Designing an antibody Fv against YoeB

The target is YoeB, a bacterial endoribonuclease. The site is a lysine-rich surface where strand residues meet a neighbouring helix.

Target sequence: MGYKLKFSKYALKDAKRLEECGLDKKAKEILKILKENPYQNPPPYEKLKGNLRGKLSRRINIQHRIIYEVLDEEKIVKIYRMWTHYK

Starting Fv: VH: DVQLKQSGSSLVQPSQSLSVTCTVSGFSLSDYDVHWVRQSPGKGLEWLGVISFDGKTEYNAAFISRLSITKDNSKSQVFFKMNSLQARDTAIYYCARVDTSDPKKYAMDYWGQGTSVTVSS VL: DIQVTQTPSSLSASLGGKVTITCKTSQDVNKYVAWYQHKPGKGPRLLIHYTSNLQPGIPSRFSGSGSGRDYSFSISNLEPEDIATYYCLQNWDIFTFGGGTKLEIK

Structure prediction before any mutation:
């Protein structure tokens, strides 16, 4: 039993771009961690600040991140972005 | 059971606005995207826009200047408004659900019954 | 904008026969193609997602294939309930429907 993922419209587009760049395997490894335990450490994650307060970040590589929010009661992880720049 | 129930058929005067309410049950609007599609004589199915589970919208470029999609998650309602209707907008308008859990499955899986809209000339 | 060209626009076939409908896209859609059945008075019905994956409850006589810009949908062992209009949908970038194929059974 774990968490269900829900992808924003931007994250859906990001996932397709990652597939084109050959980064989809690495992204899938992180998404698997999020399904099982979005707070797992290691690997580390960051709590974001400012306009992204309440969201978490995990690196795919030096340049790419997965930005997500955990709804613990619902057991849902909302994936907002999976790329280099936030909007 | 998953259901999308739409407000009833409309007869609309030229240049007036169309409003359709889609009331959903069996799922939460905070977890699913809702899309709007119309079926018109001669053009078949035409995608109009989406409101995502997080409230963000995207519209077909041909309609962006006159289309507004909003929702109220607590009432399980999605609101579709289109302004400045003309005869060519006569169509059946549908709301439809999309599961966002897998990009490869991102397609409308449950549809409303349709709202028939006739623009009088 | 991704253009989708669906052919044929209509076709007629015998019960028990097989038909094939094709969709061509203006750019690669990387297998992000779905197929819908639409009957008058009802909302469309999703049959196939991601080129070839049947939705639950859809009979195996429906099938899809393709890659790149070229996609096909087939119905074998045609039955009377298959009378409908069929649409492809590209869902790689937003949504674009094909023009539809009206199927009649003679």

Binder residues carry H: for the heavy chain or L: for the light chain, and residues without a prefix belong to the target. Numbering is sequential along each chain. All structures and outcomes here are computed rather than measured.

At the start, CDR-H2 lies along Lys6 to Tyr10, CDR-H3 meets Lys6, Phe7 and Leu12, and the light chain covers Lys16 and Glu20. Each variant is made from, and compared with, the best design so far, called the reference.

1. Would you keep or drop the variant with aspartate in place of H:Tyr106? Result: drop it; predicted binding suffers. This CDR-H3 residue still rests against Leu12 and now forms a salt bridge with Lys16. However, the pose shifts, and the backbone hydrogen bonds from H:Thr57 to Lys9 and from L:Trp92 to Lys16 disappear. The new charge pair seems to cost more than it returns.

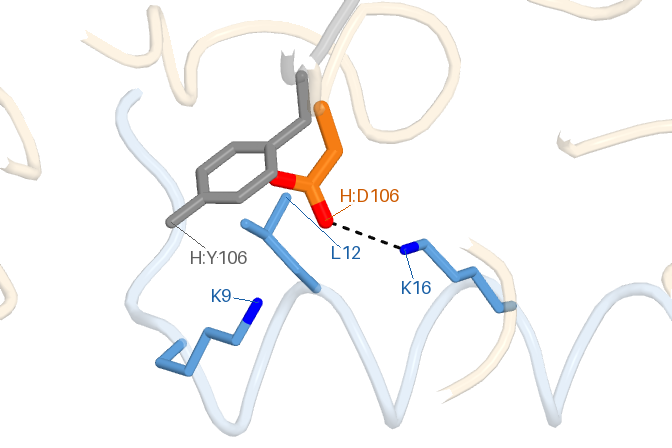
Aspartate in place of H:Tyr106 near Lys9, Leu12 and Lys16, with the old side chain gray, the new one orange and target residues blue. Throughout, dashed lines are the polar contacts of just the one model drawn; only those that persist from model to model count as bonds in the text.

2. If we put serine in place of H:Thr57, do we lose affinity? Result: yes, predicted affinity falls. The CDR-H2 threonine hydrogen-bonds to Lys9 through its backbone, whereas serine holds no lasting contact. The branched side chain may help to position that backbone.

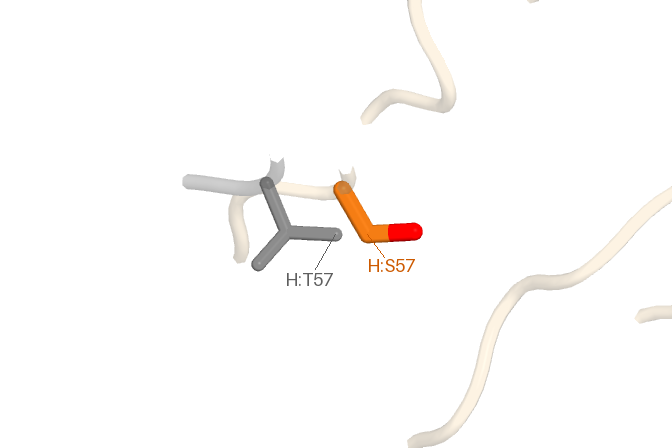
Serine in place of H:Thr57, with no target residue near enough to draw.

3. How does isoleucine in place of H:Thr100 look for binding? Result: very poor; modelled binding deteriorates sharply. The threonine joins the CDR-H3 backbone to that of Phe7 by a hydrogen bond, but the variant cannot be placed reliably on the target. Both side chains are branched, so the extra bulk or missing hydroxyl may disturb the loop.

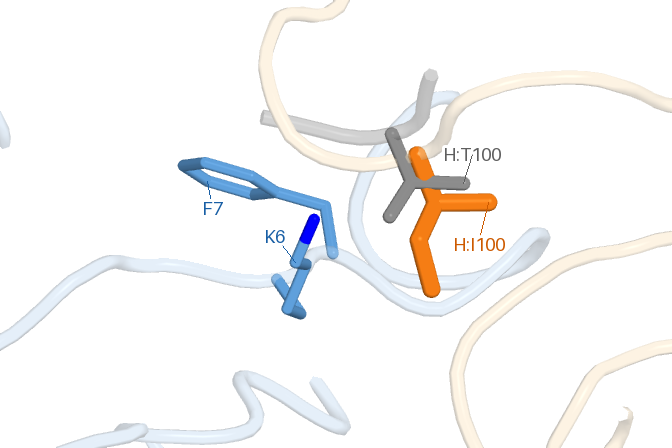
Isoleucine in place of H:Thr100, beside Lys6 and Phe7.

4. With methionine in place of H:Phe53, glutamate in place of H:Asp54 and aspartate in place of H:Glu58, does the variant bind more tightly than the reference? Result: yes, it is predicted to bind more tightly, and it becomes the reference. In CDR-H2, methionine retains the packing against Lys6, Phe7 and Ser8 but gives up Lys78. Where H:Asp54 only grazes Ser8 and Tyr80, the longer glutamate lies against Ser8 and hydrogen-bonds to the Lys9 backbone. Position H:58 trades a salt bridge with Lys13 for packing and a salt bridge with Lys9, while H:Thr57 loses its bond to Lys9. Acidic groups around Lys9 plausibly help, although no single mutation can take the credit.

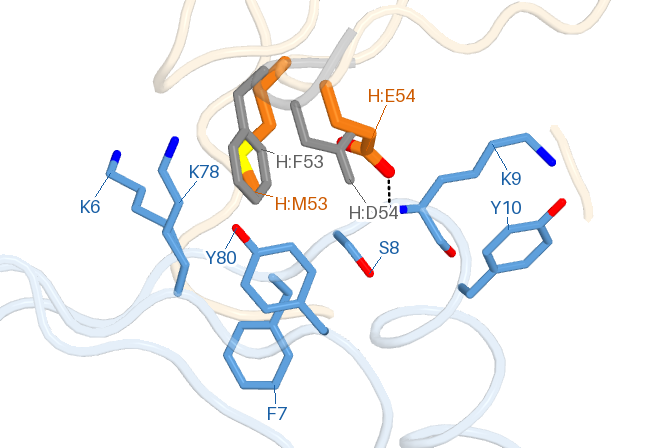
Methionine in place of H:Phe53 and glutamate in place of H:Asp54, with Lys6 to Tyr10, Lys78 and Tyr80.

5. Would you keep or drop tyrosine in place of H:Asp33? Result: drop it; predicted binding suffers badly. This CDR-H1 aspartate only brushes Leu12, yet tyrosine leaves no dependable model of the complex. The contacts do not explain the loss, though the ring may lack room.

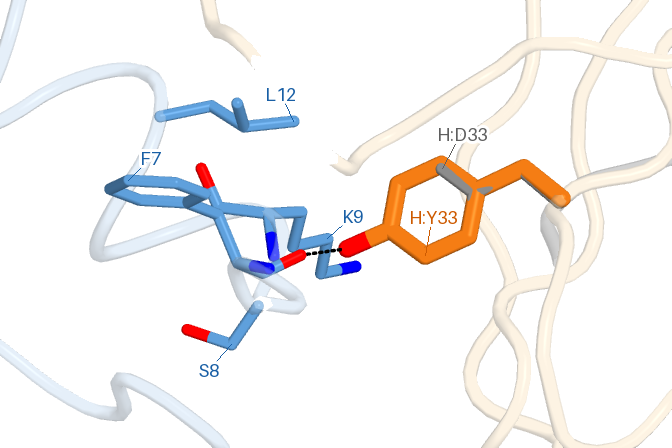
Tyrosine in place of H:Asp33, near Phe7, Ser8, Lys9 and Leu12.

6. If we put glutamine in place of H:Ser30, aspartate in place of H:Lys104 and glutamine in place of L:Tyr32, do we lose affinity? Result: yes, computed affinity falls steeply. In the reference, the H:Ser30 backbone bonds to Lys78, H:Lys104 sits near the similarly charged Lys28, and L:Tyr32 rests on Lys16 while hydrogen-bonding to Glu19. An acid near Lys28 sounds helpful, but the variant has no trustworthy bound arrangement, and the mutations' effects cannot be separated.

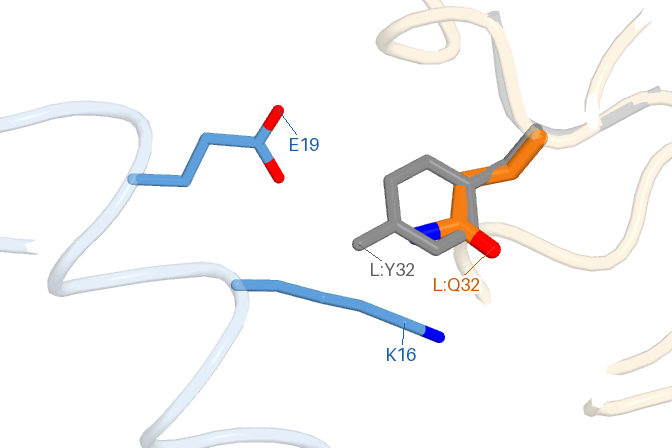
Glutamine in place of L:Tyr32, overlaid on the reference pose beside Lys16 and Glu19.

7. How does tyrosine in place of H:Lys56 look for binding? Result: poor; predicted binding deteriorates. The CDR-H2 lysine lies against Tyr10, and tyrosine keeps that contact while also reaching Lys9. The contacts leave the decline unexplained; broader packing is no guarantee of improvement.

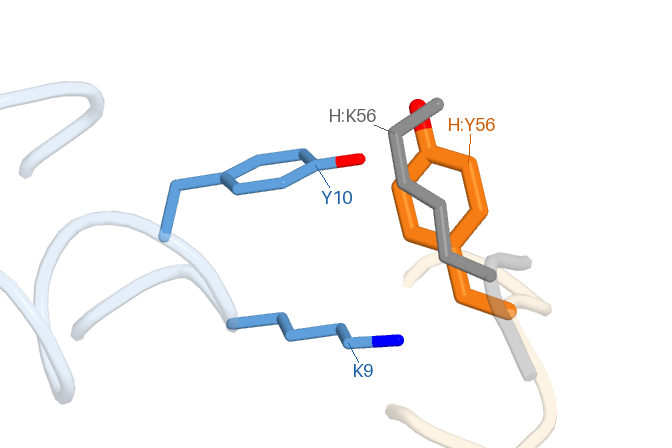
Tyrosine in place of H:Lys56, beside Lys9 and Tyr10.

8. With asparagine in place of H:Asp31, glycine in place of H:Asp58 and serine in place of L:Trp92, is binding tighter than in the reference? Result: no; predicted binding is much weaker. H:Asp31 only skims the target, but H:Asp58 pairs with Lys9, and L:Trp92 in CDR-L3 covers Lys16 and Glu20 with its backbone bonded to Lys16. The variant's placement is uncertain, perhaps because it sheds negative charge and a broad aromatic surface together.

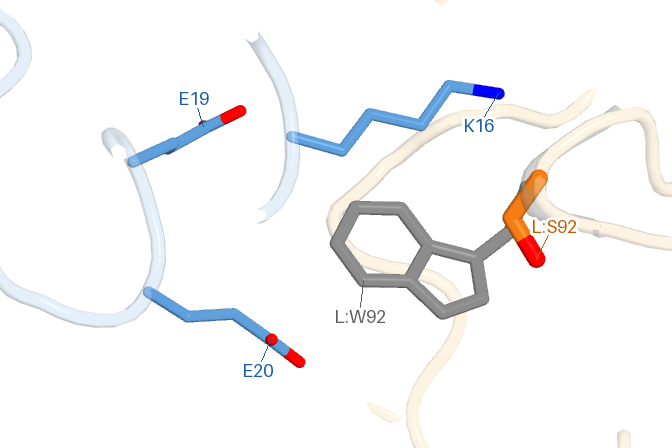
Serine in place of L:Trp92, overlaid on the reference pose with Lys16, Glu19 and Glu20.

9. Would you keep or drop the variant with phenylalanine in place of H:Met53, aspartate in place of H:Glu54 and arginine in place of H:Lys104? Result: either way; predicted binding hardly shifts, so the reference stays. Phenylalanine regains Lys78, aspartate loses the bond to the Lys9 backbone, and arginine forms a salt bridge with Glu19 while remaining near Lys28. Elsewhere, H:Lys56 and H:Thr57 pick up Lys9, and H:Ser30 releases Lys78. Because this reverses part of variant 4, either the retained H:Asp58 supplies much of that gain or arginine offsets the reversals.

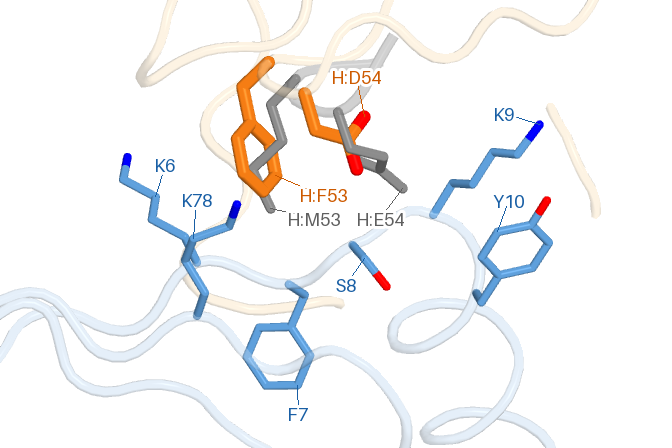
Phenylalanine in place of H:Met53 and aspartate in place of H:Glu54, with Lys6 to Tyr10 and Lys78.

10. If we put tyrosine in place of H:Pro103, do we lose affinity? Result: yes, predicted affinity falls a long way. This CDR-H3 proline nestles against the hydrophobic Phe7 and Leu12. Tyrosine keeps Phe7 but exchanges Leu12 for Ala15, and a new hydrogen bond from H:Ser101 to Lys6 does not compensate. Proline's compact, rigid ring probably suits both the patch and the loop's shape.

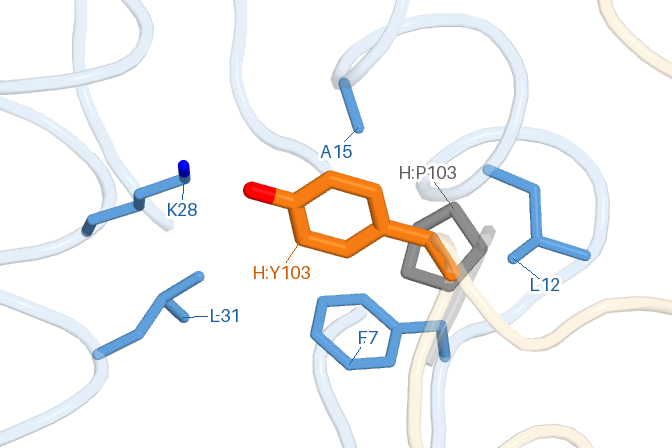
Tyrosine in place of H:Pro103, among Phe7, Leu12, Ala15, Lys28 and Leu31.

11. How do phenylalanine in place of H:Asp33, methionine in place of H:Thr100 and histidine in place of L:Asn30 look for binding? Result: very poor; computed binding deteriorates greatly. In the reference, H:Thr100 bonds to the Phe7 backbone, while H:Asp33 and L:Asn30 merely graze Leu12 and Glu20, respectively. No convincing complex emerges. Variants 3 and 5 suggest that either heavy-chain mutation could be responsible.

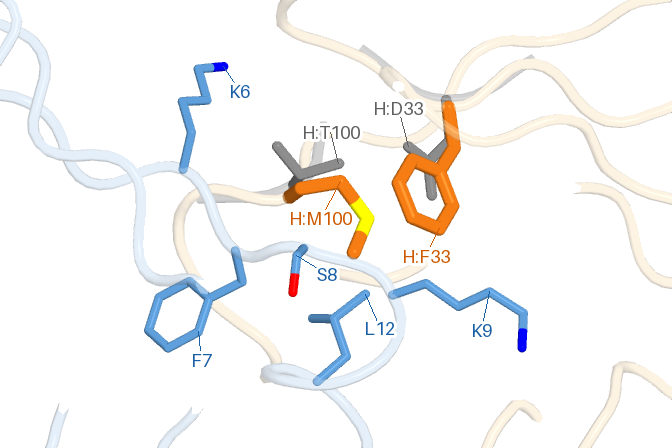
Methionine in place of H:Thr100 and phenylalanine in place of H:Asp33, overlaid on the reference pose with Lys6 to Lys9 and Leu12.

12. Does the variant with phenylalanine in place of H:Pro103 bind more tightly than the reference? Result: no; modelled binding is far weaker. Proline's fit against Phe7 and Leu12 gives way to an unreliable placement. Since phenylalanine has no hydroxyl, the trouble it shares with tyrosine is probably bulk or lost backbone restraint.

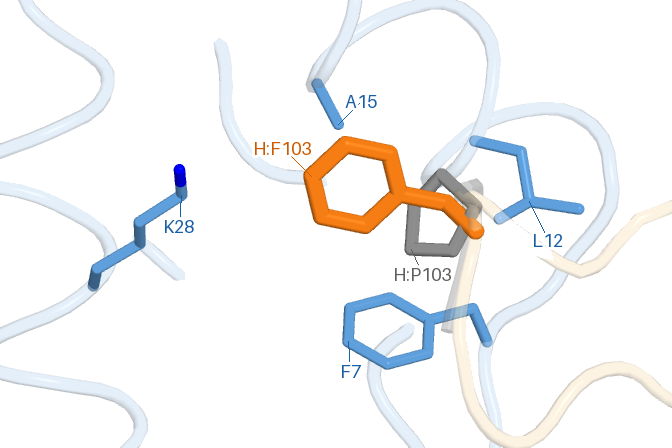
Phenylalanine in place of H:Pro103, near Phe7, Leu12, Ala15 and Lys28.

13. Would you keep or drop methionine in place of H:Asp102, tyrosine in place of H:Pro103 and histidine in place of H:Lys104? Result: drop them; predicted binding suffers severely. The original CDR-H3 stretch brushes Phe7 through aspartate, fits Phe7 and Leu12 through proline, and brings lysine near Lys28. The new contacts cannot be assigned with confidence. Changing the neighbours in this way evidently does not rescue the tyrosine of variant 10.

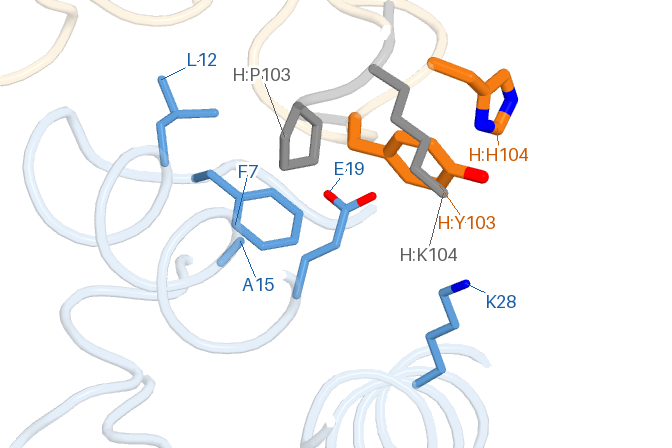
Tyrosine in place of H:Pro103 and histidine in place of H:Lys104, overlaid on the reference pose with Phe7, Leu12, Ala15, Glu19 and Lys28.

14. If we put tryptophan in place of H:Ser52, do we lose affinity? Result: no, we gain predicted affinity, and this variant becomes the reference. Serine scarcely reaches Lys9 from CDR-H2, whereas tryptophan packs against it, and a broad ring suits lysine's long hydrocarbon stem. H:Asp31 also settles against Lys6, H:Lys56 hydrogen-bonds to Tyr10, and H:Ser101 bonds to the Leu5 backbone. The benefit may therefore include better seating of the surrounding loops.

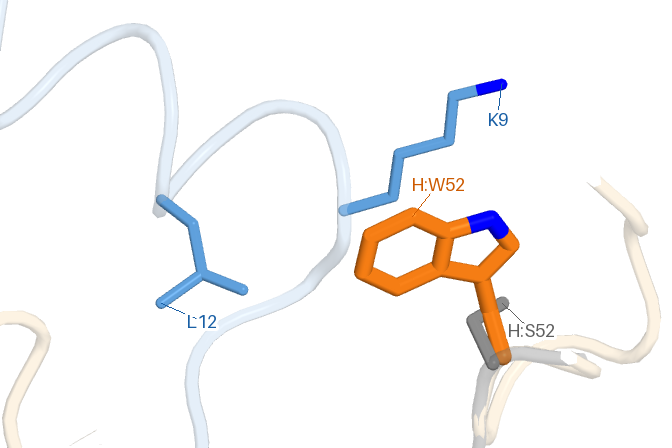
Tryptophan in place of H:Ser52, beside Lys9 and Leu12.

15. How do asparagine in place of H:Thr100, threonine in place of H:Pro103 and leucine in place of L:Asn91 look for binding? Result: very poor; predicted binding deteriorates drastically. The replaced residues supply, in order, the backbone bond to Phe7, the packing against Phe7 and Leu12, and a backbone bond to Lys16. The variant finds no clear position on YoeB. Both heavy-chain sites are sensitive when mutated alone, so leucine's part is unknown.

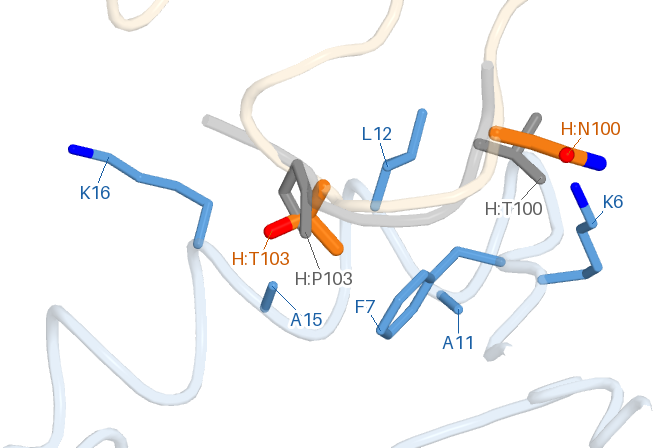
Threonine in place of H:Pro103 and asparagine in place of H:Thr100, with Lys6, Phe7, Ala11, Leu12, Ala15 and Lys16.

16. With threonine in place of H:Asp31, isoleucine in place of H:Tyr32 and glycine in place of H:Tyr106, is binding tighter than in the reference? Result: no; computed binding is much weaker. In CDR-H1, threonine still touches Lys6 but lacks aspartate's salt bridge with Lys78, and isoleucine loses tyrosine's packing and hydrogen bond with Lys6. Glycine gives up Leu12. New contacts from H:Trp52 to Leu12, H:Thr100 to Lys6 and L:Tyr50 to Glu19 apparently cannot repay these combined losses.

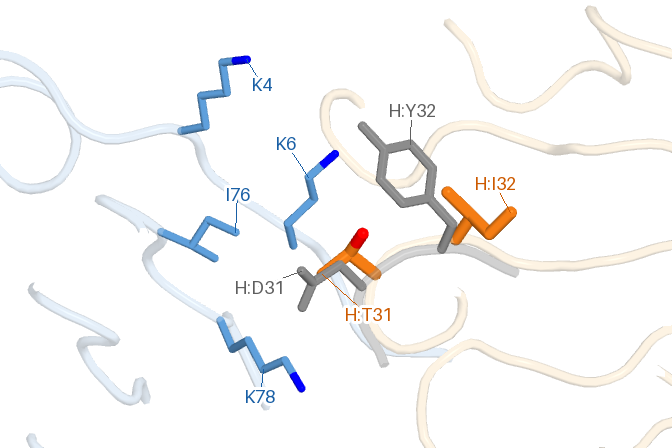
Threonine in place of H:Asp31 and isoleucine in place of H:Tyr32, with Lys4, Lys6, Ile76 and Lys78.

17. Would you keep or drop phenylalanine in place of L:Tyr32? Result: drop it; predicted binding suffers heavily. The CDR-L1 ring still lies on Lys16, but without a hydroxyl it cannot hydrogen-bond to Glu19. L:Tyr50 bonds to Glu19 instead, and H:Lys56 loses its packing against Tyr10. The hydroxyl seems important, both for its own bond and perhaps for how the whole Fv sits.

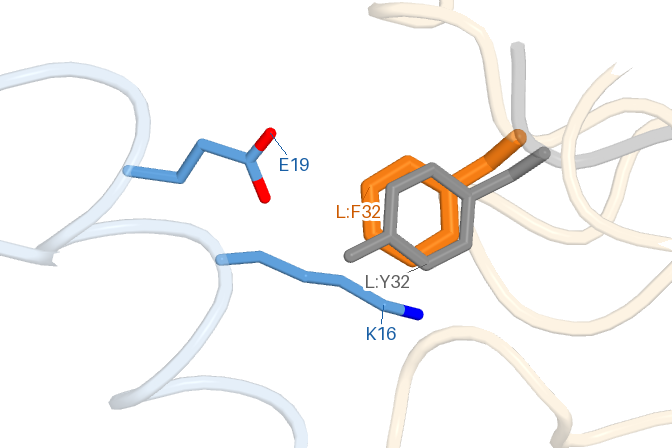
Phenylalanine in place of L:Tyr32, beside Lys16 and Glu19.

18. If we put aspartate in place of H:Trp52, aspartate in place of H:Glu54 and serine in place of H:Lys56, do we lose affinity? Result: yes, predicted affinity falls. H:Asp52 hardly reaches Lys9, H:Asp54 leaves Ser8 and the Lys9 backbone for a salt bridge with Lys78, and H:Ser56 loses Tyr10. H:Asp31 also loses its hold on Lys6 and Lys78, and H:Tyr32 its hydrogen bond to Lys6. A more negative loop appears to be no substitute for side chains that reach and fit.

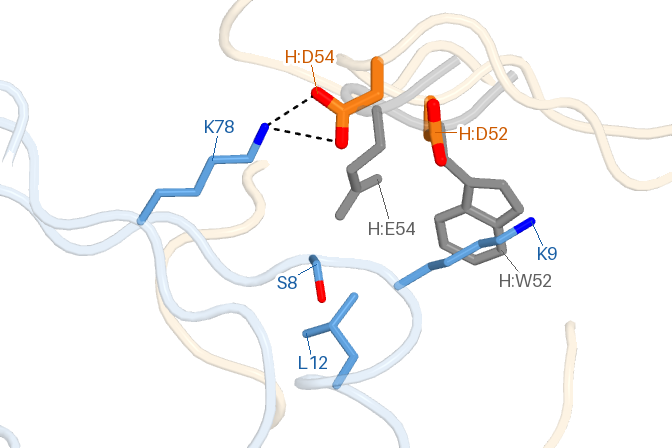
Aspartate in place of both H:Glu54 and H:Trp52, with Ser8, Lys9, Leu12 and Lys78.

The best design is variant 14, which carries H:Trp52 together with H:Met53, H:Glu54 and H:Asp58 from variant 4. Its interface is modelled with confidence, and its predicted binding is far better than that of the starting Fv.

Final Fv: VH: DVQLKQSGSSLVQPSQSLSVTCTVSGFSLSDYDVHWVRQSPGKGLEWLGVIWMEGKTDYNAAFISRLSITKDNSKSQVFFKMNSLQARDTAIYYCARVDTSDPKKYAMDYWGQGTSVTVSS VL: DIQVTQTPSSLSASLGGKVTITCKTSQDVNKYVAWYQHKPGKGPRLLIHYTSNLQPGIPSRFSGSGSGRDYSFSISNLEPEDIATYYCLQNWDIFTFGGGTKLEIK

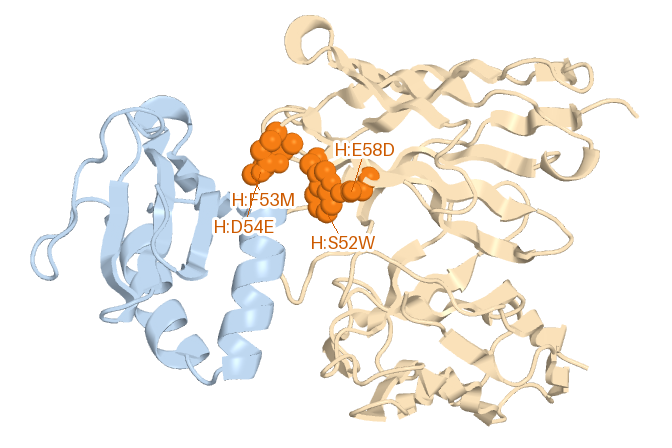
The final complex, with the target pale blue, the binder pale orange and side chains that differ from the start as orange spheres.

The predictions favor a binder that meets YoeB's lysines with both aromatic surfaces and well-placed acids. Around Lys9, that means tryptophan at H:52 with the acids H:Glu54 and H:Asp58, flanked by a hydrophobic residue at H:53 and by H:Lys56 on Tyr10. At Lys6 and Lys78, the favored design keeps H:Asp31 and H:Tyr32, along with the untested salt bridge from H:Asp99 to Lys6. On the helix, it keeps H:Tyr106 against Leu12, L:Asn91 and L:Trp92 at Lys16, and L:Tyr32 with its hydroxyl on Glu19. Near Phe7, the predictions prefer the compact H:Thr100 and H:Pro103.

They disfavor aromatic rings at H:33, H:56 and H:103, a larger hydrophobic residue at H:100, serine at H:57, and new salt bridges that come at the expense of existing packing and backbone hydrogen bonds.